The target was bacterial phosphopantetheine adenylyltransferase, an enzyme of coenzyme A biosynthesis. Its site combined a cleft lined with polar and basic residues with hydrophobic patches on the neighboring helices.

Target sequence: MKRAIYPGTFDPITVGHMDIVRRACTIFDEIVIAVAESRAKKPMFSQAERIAFARAATKDLPKVRVVGFESLLVTLAEELDSNIIIRGLRAVSDFEYELQMGYANASLKKDLETIYLMPSLEHAFVSSSVVRTILHFGGKVDHLLPPQVHRMILEGEKR

Starting binder sequence: MDPNLPPKEQKEERILELQEEQLDSFDVVPEKEMEPEEAFDHPDFQIYVGEDPNTDRMTVIVVFLSPEDGRVYMYIYDMTKEELEELQNR

Predicted structure:
């Protein structure tokens, strides 16, 4: 069994993240989307909301499971019996940050591998930061989010 | 960080801080703004509009993936509804 962990804040999960998830599903037997709790930052959505979004977005993907975490990635990897981390990679500047994180994790657990996937060009511009910025200014985000997630966010706004 | 933590725990706490910084997406905000006319003429740019309900001001957000460096650029403009209509009708 080849299990990979896709960690992130997913605030919220976007069509860009889903591009990475679907690509990972062609390579691995199980994908665990691991939604980070924020310690210092104030996310737009709670961890429970972000987990619910990710579960709704992936309900039709039998290889995908969603968990929350607040631990080191190496601790989560041990708990999940996986040595494989997936990250998305879009730009050279992302690579420098990803190398820094990869070396930090390797200093704690030598057999933890980080695998980088490039999104398709169509989805490469889509990030949670873009979505949050548009939402902050009252713009429409329906084409940037999984339809299920977009509906959930709209329902939350009516409250 | 608690400076009295043992060295191993200090390292782990530093890595956890790095982890939180690195798990989110990273966007580029350019030093130079593109002229709004140029943004509306470009077919590959994604344009989003937010409206202030209390004034005549519009926030226009332009998002572009550069094929030259593979980075996502975001431009934010503040203009009136009238100015936006003029740009849209060029």
């Amino acid at each position: 069994m080849k299990r990979a962990i896709y960690p992130g804040t997913f605030d919220p999960i976007t069509v860009g993240h889903m591009d990475i998830v679907r690509r990972a599903c062609t390579i691995f037997d199980e994908i665990v989307i691991a939604v980070a709790e924020s310690r210092a930052k104030k996310p737009m959505f709670s961890q429970a909301e972000r987990i619910a979004f990710a579960r709704a977005a992936t309900k039709d993907l039998p290889k995908v499971r969603v968990v929350g975490f607040e631990s080191l990635l190496v601790t989560l990897a041990e708990e999940l019996d996986s040595n494989i981390i997936i990250r998305g990679l879009r730009a050279v500047s992302d690579f420098e940050y990803e190398l820094q994180m990869g070396y930090a994790n390797a200093s704690l657990k030598k057999d933890l591998e980080t695998i980088y996937l490039m999104p398709s060009l169509e989805h490469a511009f889509v990030s949670s930061s873009v979505v949050r910025t548009i939402l902050h200014f009252g713009g429409k985000v329906d084409h940037l989010l999984p339809p299920q997630v977009h509906r959930m966010i709209l329902e939350g706004e009516k409250r | 960080m608690d400076p009295n933590l043992p060295p191993k725990e200090q390292k782990e706490e530093r890595i956890l801080e790095l982890q939180e910084e690195q798990l989110d997406s990273f966007d580029v905000v350019p030093e130079k703004e593109m002229e709004p006319e140029e943004a509306f003429d470009h077919p590959d740019f994604q344009i989003y509009v937010g409206e202030d309900p209390n004034t005549d001001r519009m926030t226009v957000i332009v998002v572009f993936l550069s094929p030259e460096d593979g980075r996502v650029y975001m431009y934010i403009y503040d203009m009136t509804k009238e100015e936006l209509e003029e740009l849209q009708n060029r």

The 90-residue minibinder ran its first helix from target Leu72 and Leu108 toward target Arg90, while its three-stranded sheet covered target Phe125, Val130, Ile134 and Phe137. All structures and outcomes here were computed, and experiments might show different effects on binding.

## Position 72

The first variant put phenylalanine in place of Val72, which rested against target Phe125 from the binder's third strand. Predicted affinity rose, and the replacement was kept. The ring retained that contact and also reached target Arg90, Ala91 and Ala124, probably filling space that valine left open.

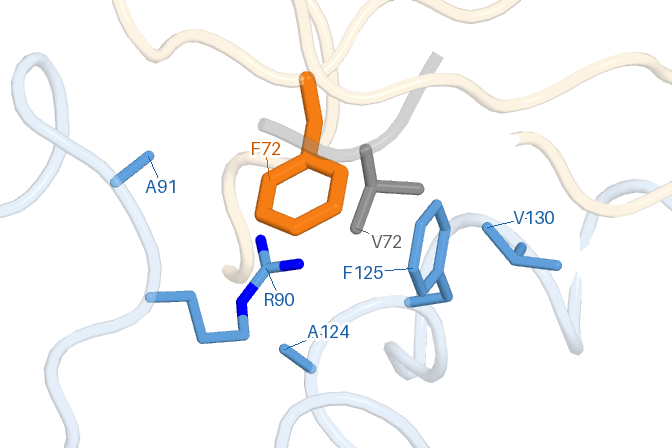
Phenylalanine (orange) in place of Val72 (gray), with target residues in blue, including Arg90, Ala124 and Phe125. Throughout, dashed lines are the polar contacts of just the one model drawn; the text counts only contacts that most of the models share.

## Position 28

Glutamate went in place of Val28, a binder loop residue with no lasting target contact. This variant ranked better and became the best design so far. Glu28 formed a salt bridge with target Arg132, and its backbone hydrogen-bonded to target Arg90. An acid plausibly suited these basic surroundings.

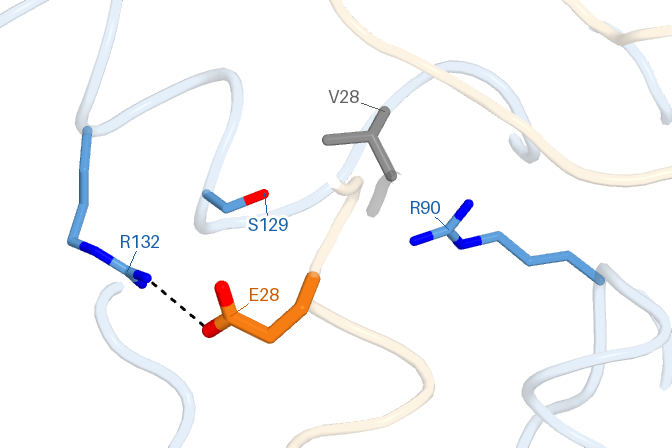
Glutamate in place of Val28 near target Arg90 and Arg132, with the old binder superimposed on the new pose.

## Position 23

Threonine was tried in place of Leu23, a binder helix residue that lay against target Pro7, Gly8 and Met101 and made a backbone hydrogen bond to target Arg87. Predicted affinity fell, so leucine stayed. Threonine traded all those partners for target Lys41, and was probably too short and polar for the recess.

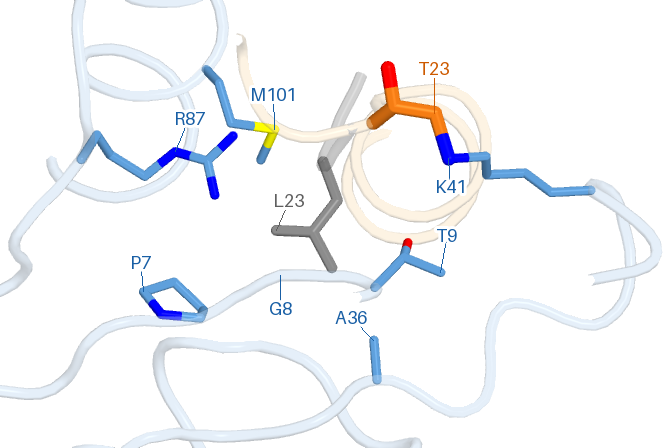
Threonine in place of Leu23, with target Pro7, Gly8, Lys41, Arg87 and Met101.

## Position 23 again

Next came valine in place of the same Leu23, beside target Pro7 and Gly8. It came out behind in the prediction and was dropped. Valine only grazed target Tyr97. Since both short, beta-branched residues lost ground, leucine's reach and helical preference seemed to matter beyond hydrophobicity alone.

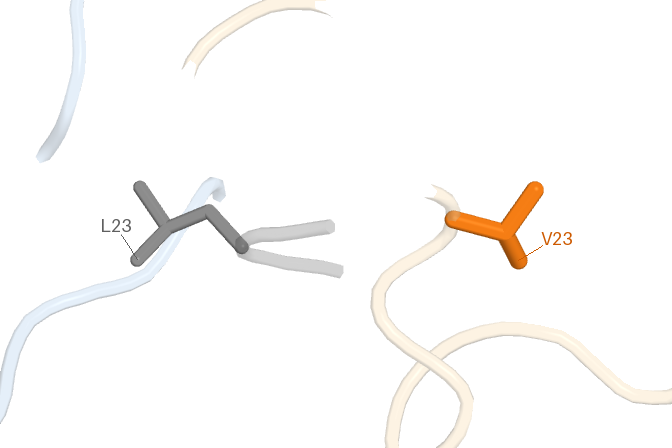
Valine in place of Leu23, with the old binder superimposed on the new pose.

## Position 45

In the binder's first strand, lysine went in place of Phe45, which only brushed target Phe125. The ranking hardly moved, and phenylalanine remained. Lysine found no stable partner, suggesting that this position contributed little to the interface.

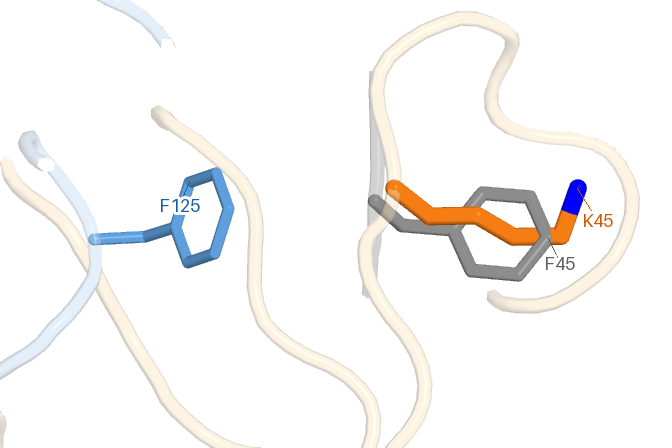
Lysine in place of Phe45, near target Phe125.

## Positions 19, 21, 28 and 61

One variant combined isoleucine in place of Gln19, aspartate in place of Glu21, phenylalanine in place of Glu28 and methionine in place of Ile61. In the binder's helix, Gln19 had hydrogen-bonded to the backbone of target Ser71 and Leu73, and Glu21 had skimmed target Lys41. Binder Glu28 had paired with target Arg132, while Ile61, in the second strand, had covered target Thr133 and Ile134.

The variant ranked far worse and was discarded. It could not be placed reliably on the target, leaving its contacts unknown. Losing the polar interactions of Gln19 and Glu28 was a plausible cause, but no replacement was isolated.

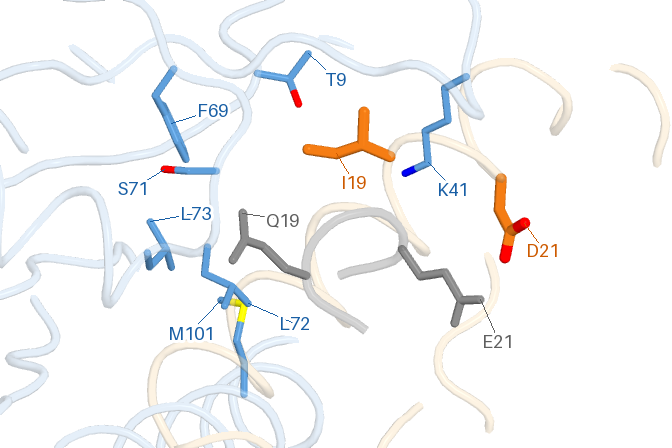
Isoleucine in place of Gln19 and aspartate in place of Glu21, overlaid on the earlier pose near target Lys41, Ser71 and Leu73.

## Position 50

Valine went in place of Gly50, a first-strand binder residue in marginal contact with target Gly139. The result was superior by the score and was carried forward. Valine settled against target Phe137 and Gly139, probably extending the hydrophobic contact while also suiting a strand better than glycine.

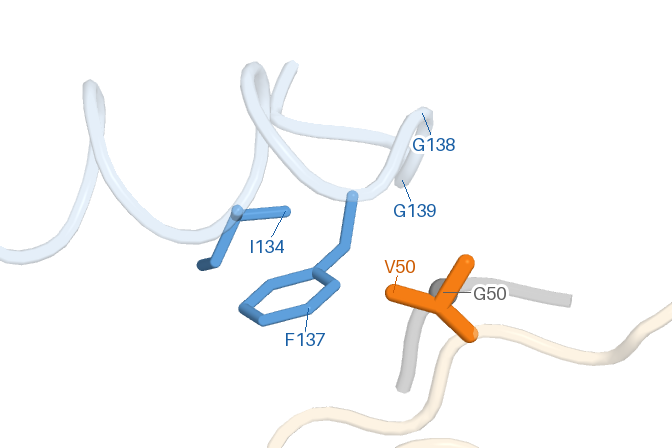
Valine in place of Gly50, with target Ile134, Phe137 and Gly139.

## Position 72 again

Glutamine was put in place of Phe72, the binder ring lying against target Arg90, Ala91, Ala124 and Phe125. Predicted affinity was about unchanged, and phenylalanine stayed. Glutamine still met target Phe125 and hydrogen-bonded to target Arg90 and the backbone of target Ala124, so polar contacts may have offset the lost packing.

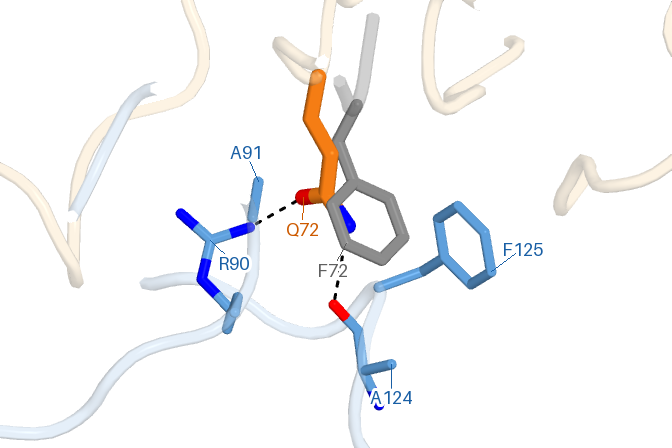
Glutamine in place of Phe72, among target Arg90, Ala91, Ala124 and Phe125.

## Positions 15, 20, 21 and 71

This variant carried threonine in place of Ile15, phenylalanine in place of Glu20, and tyrosine in place of both Glu21 and Arg71. From the binder's helix, Ile15 had nestled among target Leu72, Ala104 and Leu108, while both glutamates made only glancing contacts around target Lys41. Binder Arg71, in the third strand, had leaned on target Ser93.

Predicted affinity fell sharply, and none was kept. Thr15 lost target Leu72, and binder Lys11 let go of target Ser107 and Leu108. Phe20 met target Ser38, Tyr21 had no steady partner, and Tyr71 added target Val92 and a hydrogen bond to target Glu96. The start of the helix may have loosened, though the blame could not be assigned to one replacement.

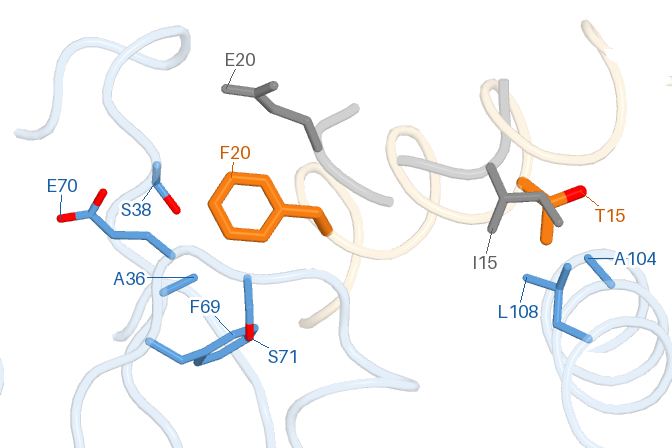
Threonine in place of Ile15 and phenylalanine in place of Glu20, with target Ser38, Ala104 and Leu108.

## Position 48

Phenylalanine went in place of Tyr48, which sat on target Val130, Ile134, His143 and Leu144 from the binder's first strand. The two designs ranked about level, so tyrosine was retained. Phenylalanine held all those partners except His143, suggesting that the hydroxyl was dispensable.

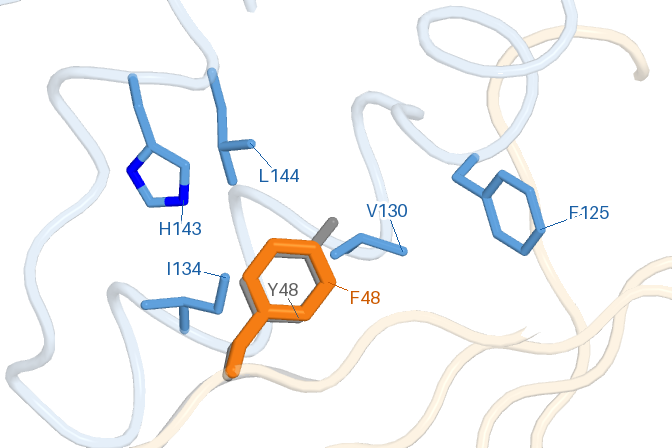
Phenylalanine in place of Tyr48, with target Val130, Ile134, His143 and Leu144.

## Position 71

Isoleucine was tried in place of Arg71, the binder's contact with target Ser93. It made no real difference to the prediction and was not adopted. Isoleucine touched the same serine, so the positive charge appeared unnecessary.

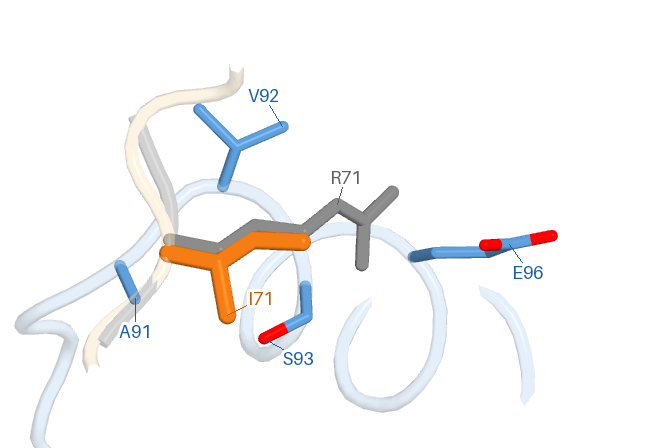
Isoleucine in place of Arg71, near target Val92, Ser93 and Glu96.

## Position 69

In a binder loop, glutamate went in place of Asp69, which just reached target Val92. Predicted affinity held about steady, and aspartate stayed. The longer acid made the same faint contact, as might be expected at the rim of an interface.

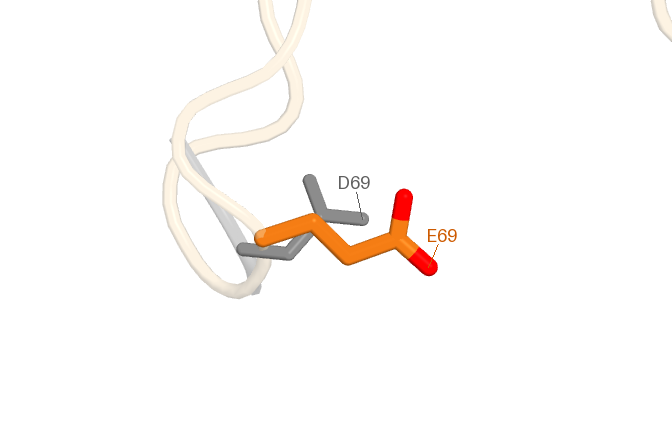
Glutamate in place of Asp69 on the binder.

## Position 48 again

Leucine was put in place of Tyr48, the binder ring over target Val130, Ile134, His143 and Leu144. This variant was inferior by the score and was set aside. Leucine kept the other partners but lost Val130. Tyrosine and phenylalanine had both reached it, suggesting that an aromatic ring spanned the patch better.

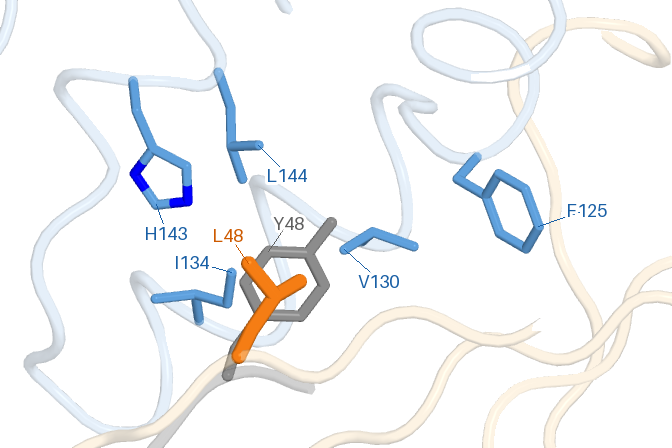
Leucine in place of Tyr48, with target Val130, Ile134, His143 and Leu144.

## Positions 2, 29, 45 and 64

Here the binder received asparagine in place of Asp2, isoleucine in place of Val29, lysine in place of Phe45 and asparagine in place of Phe64. Asp2 had no regular partner, and the two strand phenylalanines only brushed target Phe125. Val29, in the loop after the helix, touched target Val130 and made a backbone hydrogen bond to target Ser129.

The combination came out ahead in the prediction, and all four were kept. Ile29 preserved valine's contacts and added target Arg90 and Ser127, while the other three made no new ones. That made the larger loop residue the likeliest contributor, although it was never tested alone.

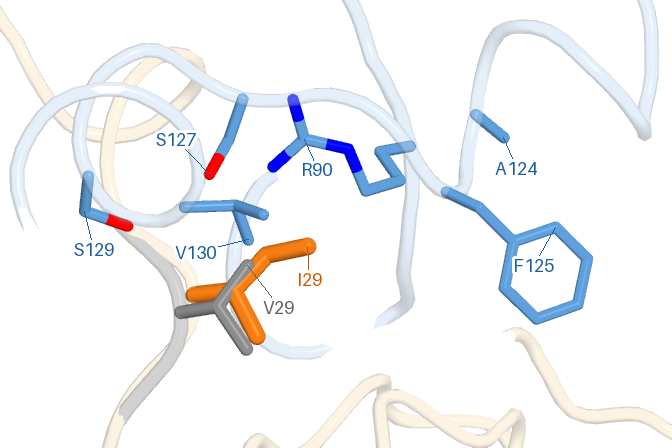
Isoleucine in place of Val29, with target Arg90, Ser127, Ser129 and Val130.

## Position 59

Valine went in place of Thr59, which met target Phe137 from the binder's second strand. The variant was comparable by the score, so threonine remained. Similar in shape, valine made the same contact, implying little role for the hydroxyl.

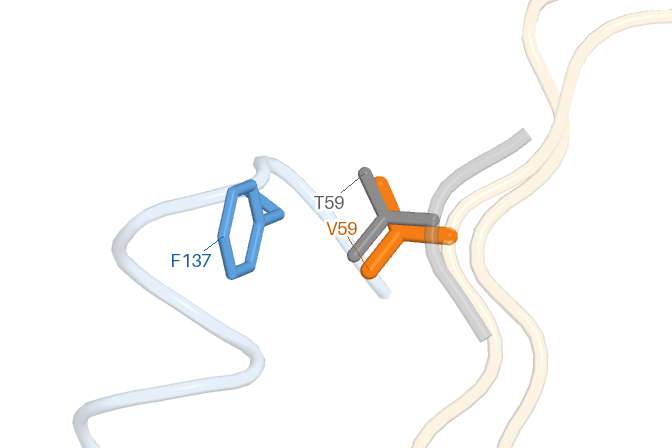
Valine in place of Thr59, beside target Phe137.

## Position 27

Histidine was put in place of Asp27, at the end of the binder's helix. The aspartate's side chain had hydrogen-bonded to target His17 and the backbone of target Phe10, and its own backbone to target Ser127, Ser128 and Ser129. The variant ranked far worse than the best design so far and was dropped.

That network gave way to a backbone hydrogen bond with target Arg90, and binder Asp24 lost its salt bridge to target Lys41. A bulkier, largely neutral ring probably could not stand in for a compact carboxylate.

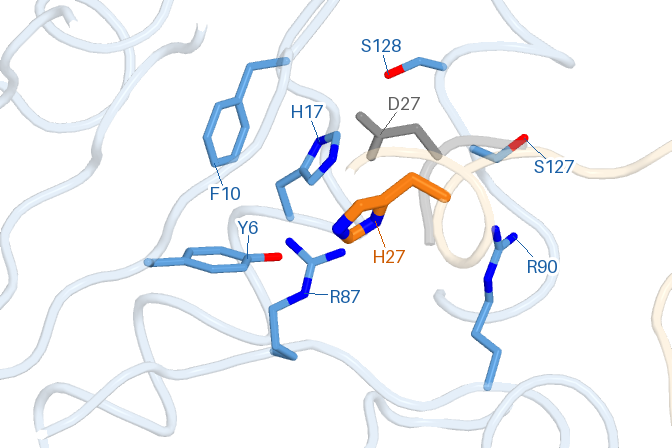
Histidine in place of Asp27, with target Phe10, His17, Arg90, Ser127 and Ser128.

## What this target wants

The best design overall ranked far better than the start and carried Asn2, Glu28, Ile29, Lys45, Val50, Asn64 and Phe72.

Final binder sequence: MNPNLPPKEQKEERILELQEEQLDSFDEIPEKEMEPEEAFDHPDKQIYVVEDPNTDRMTVIVVNLSPEDGRFYMYIYDMTKEELEELQNR

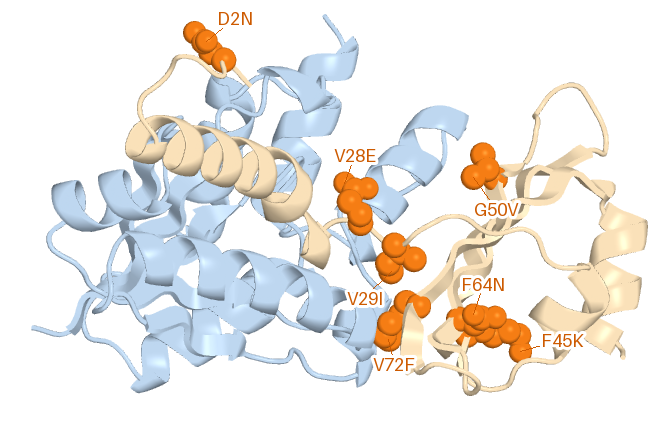
The final complex, with the target pale blue, the binder pale orange and side chains differing from the start as orange spheres.

In and around the cleft, the predictions favored leucine at binder position 23, a compact acid at 27, an acid at 28 facing target Arg132, and probably isoleucine at 29. Binder Phe26 was extensively packed but never varied. Hydrophobic Ile15 and hydrogen-bonding Gln19 also appeared to anchor the helix, though they were changed only in combinations.

On the binder's sheet, the predictions favored an aromatic ring at 48, valine over glycine at 50, and a longer side chain than valine at 72, whether phenylalanine or glutamine. Positions 45, 59, 69 and 71 tolerated what was tried. The choices to avoid, as modelled, were short beta-branched residues at 23, histidine at 27, leucine at 48, and combined replacements that removed the helix's anchors.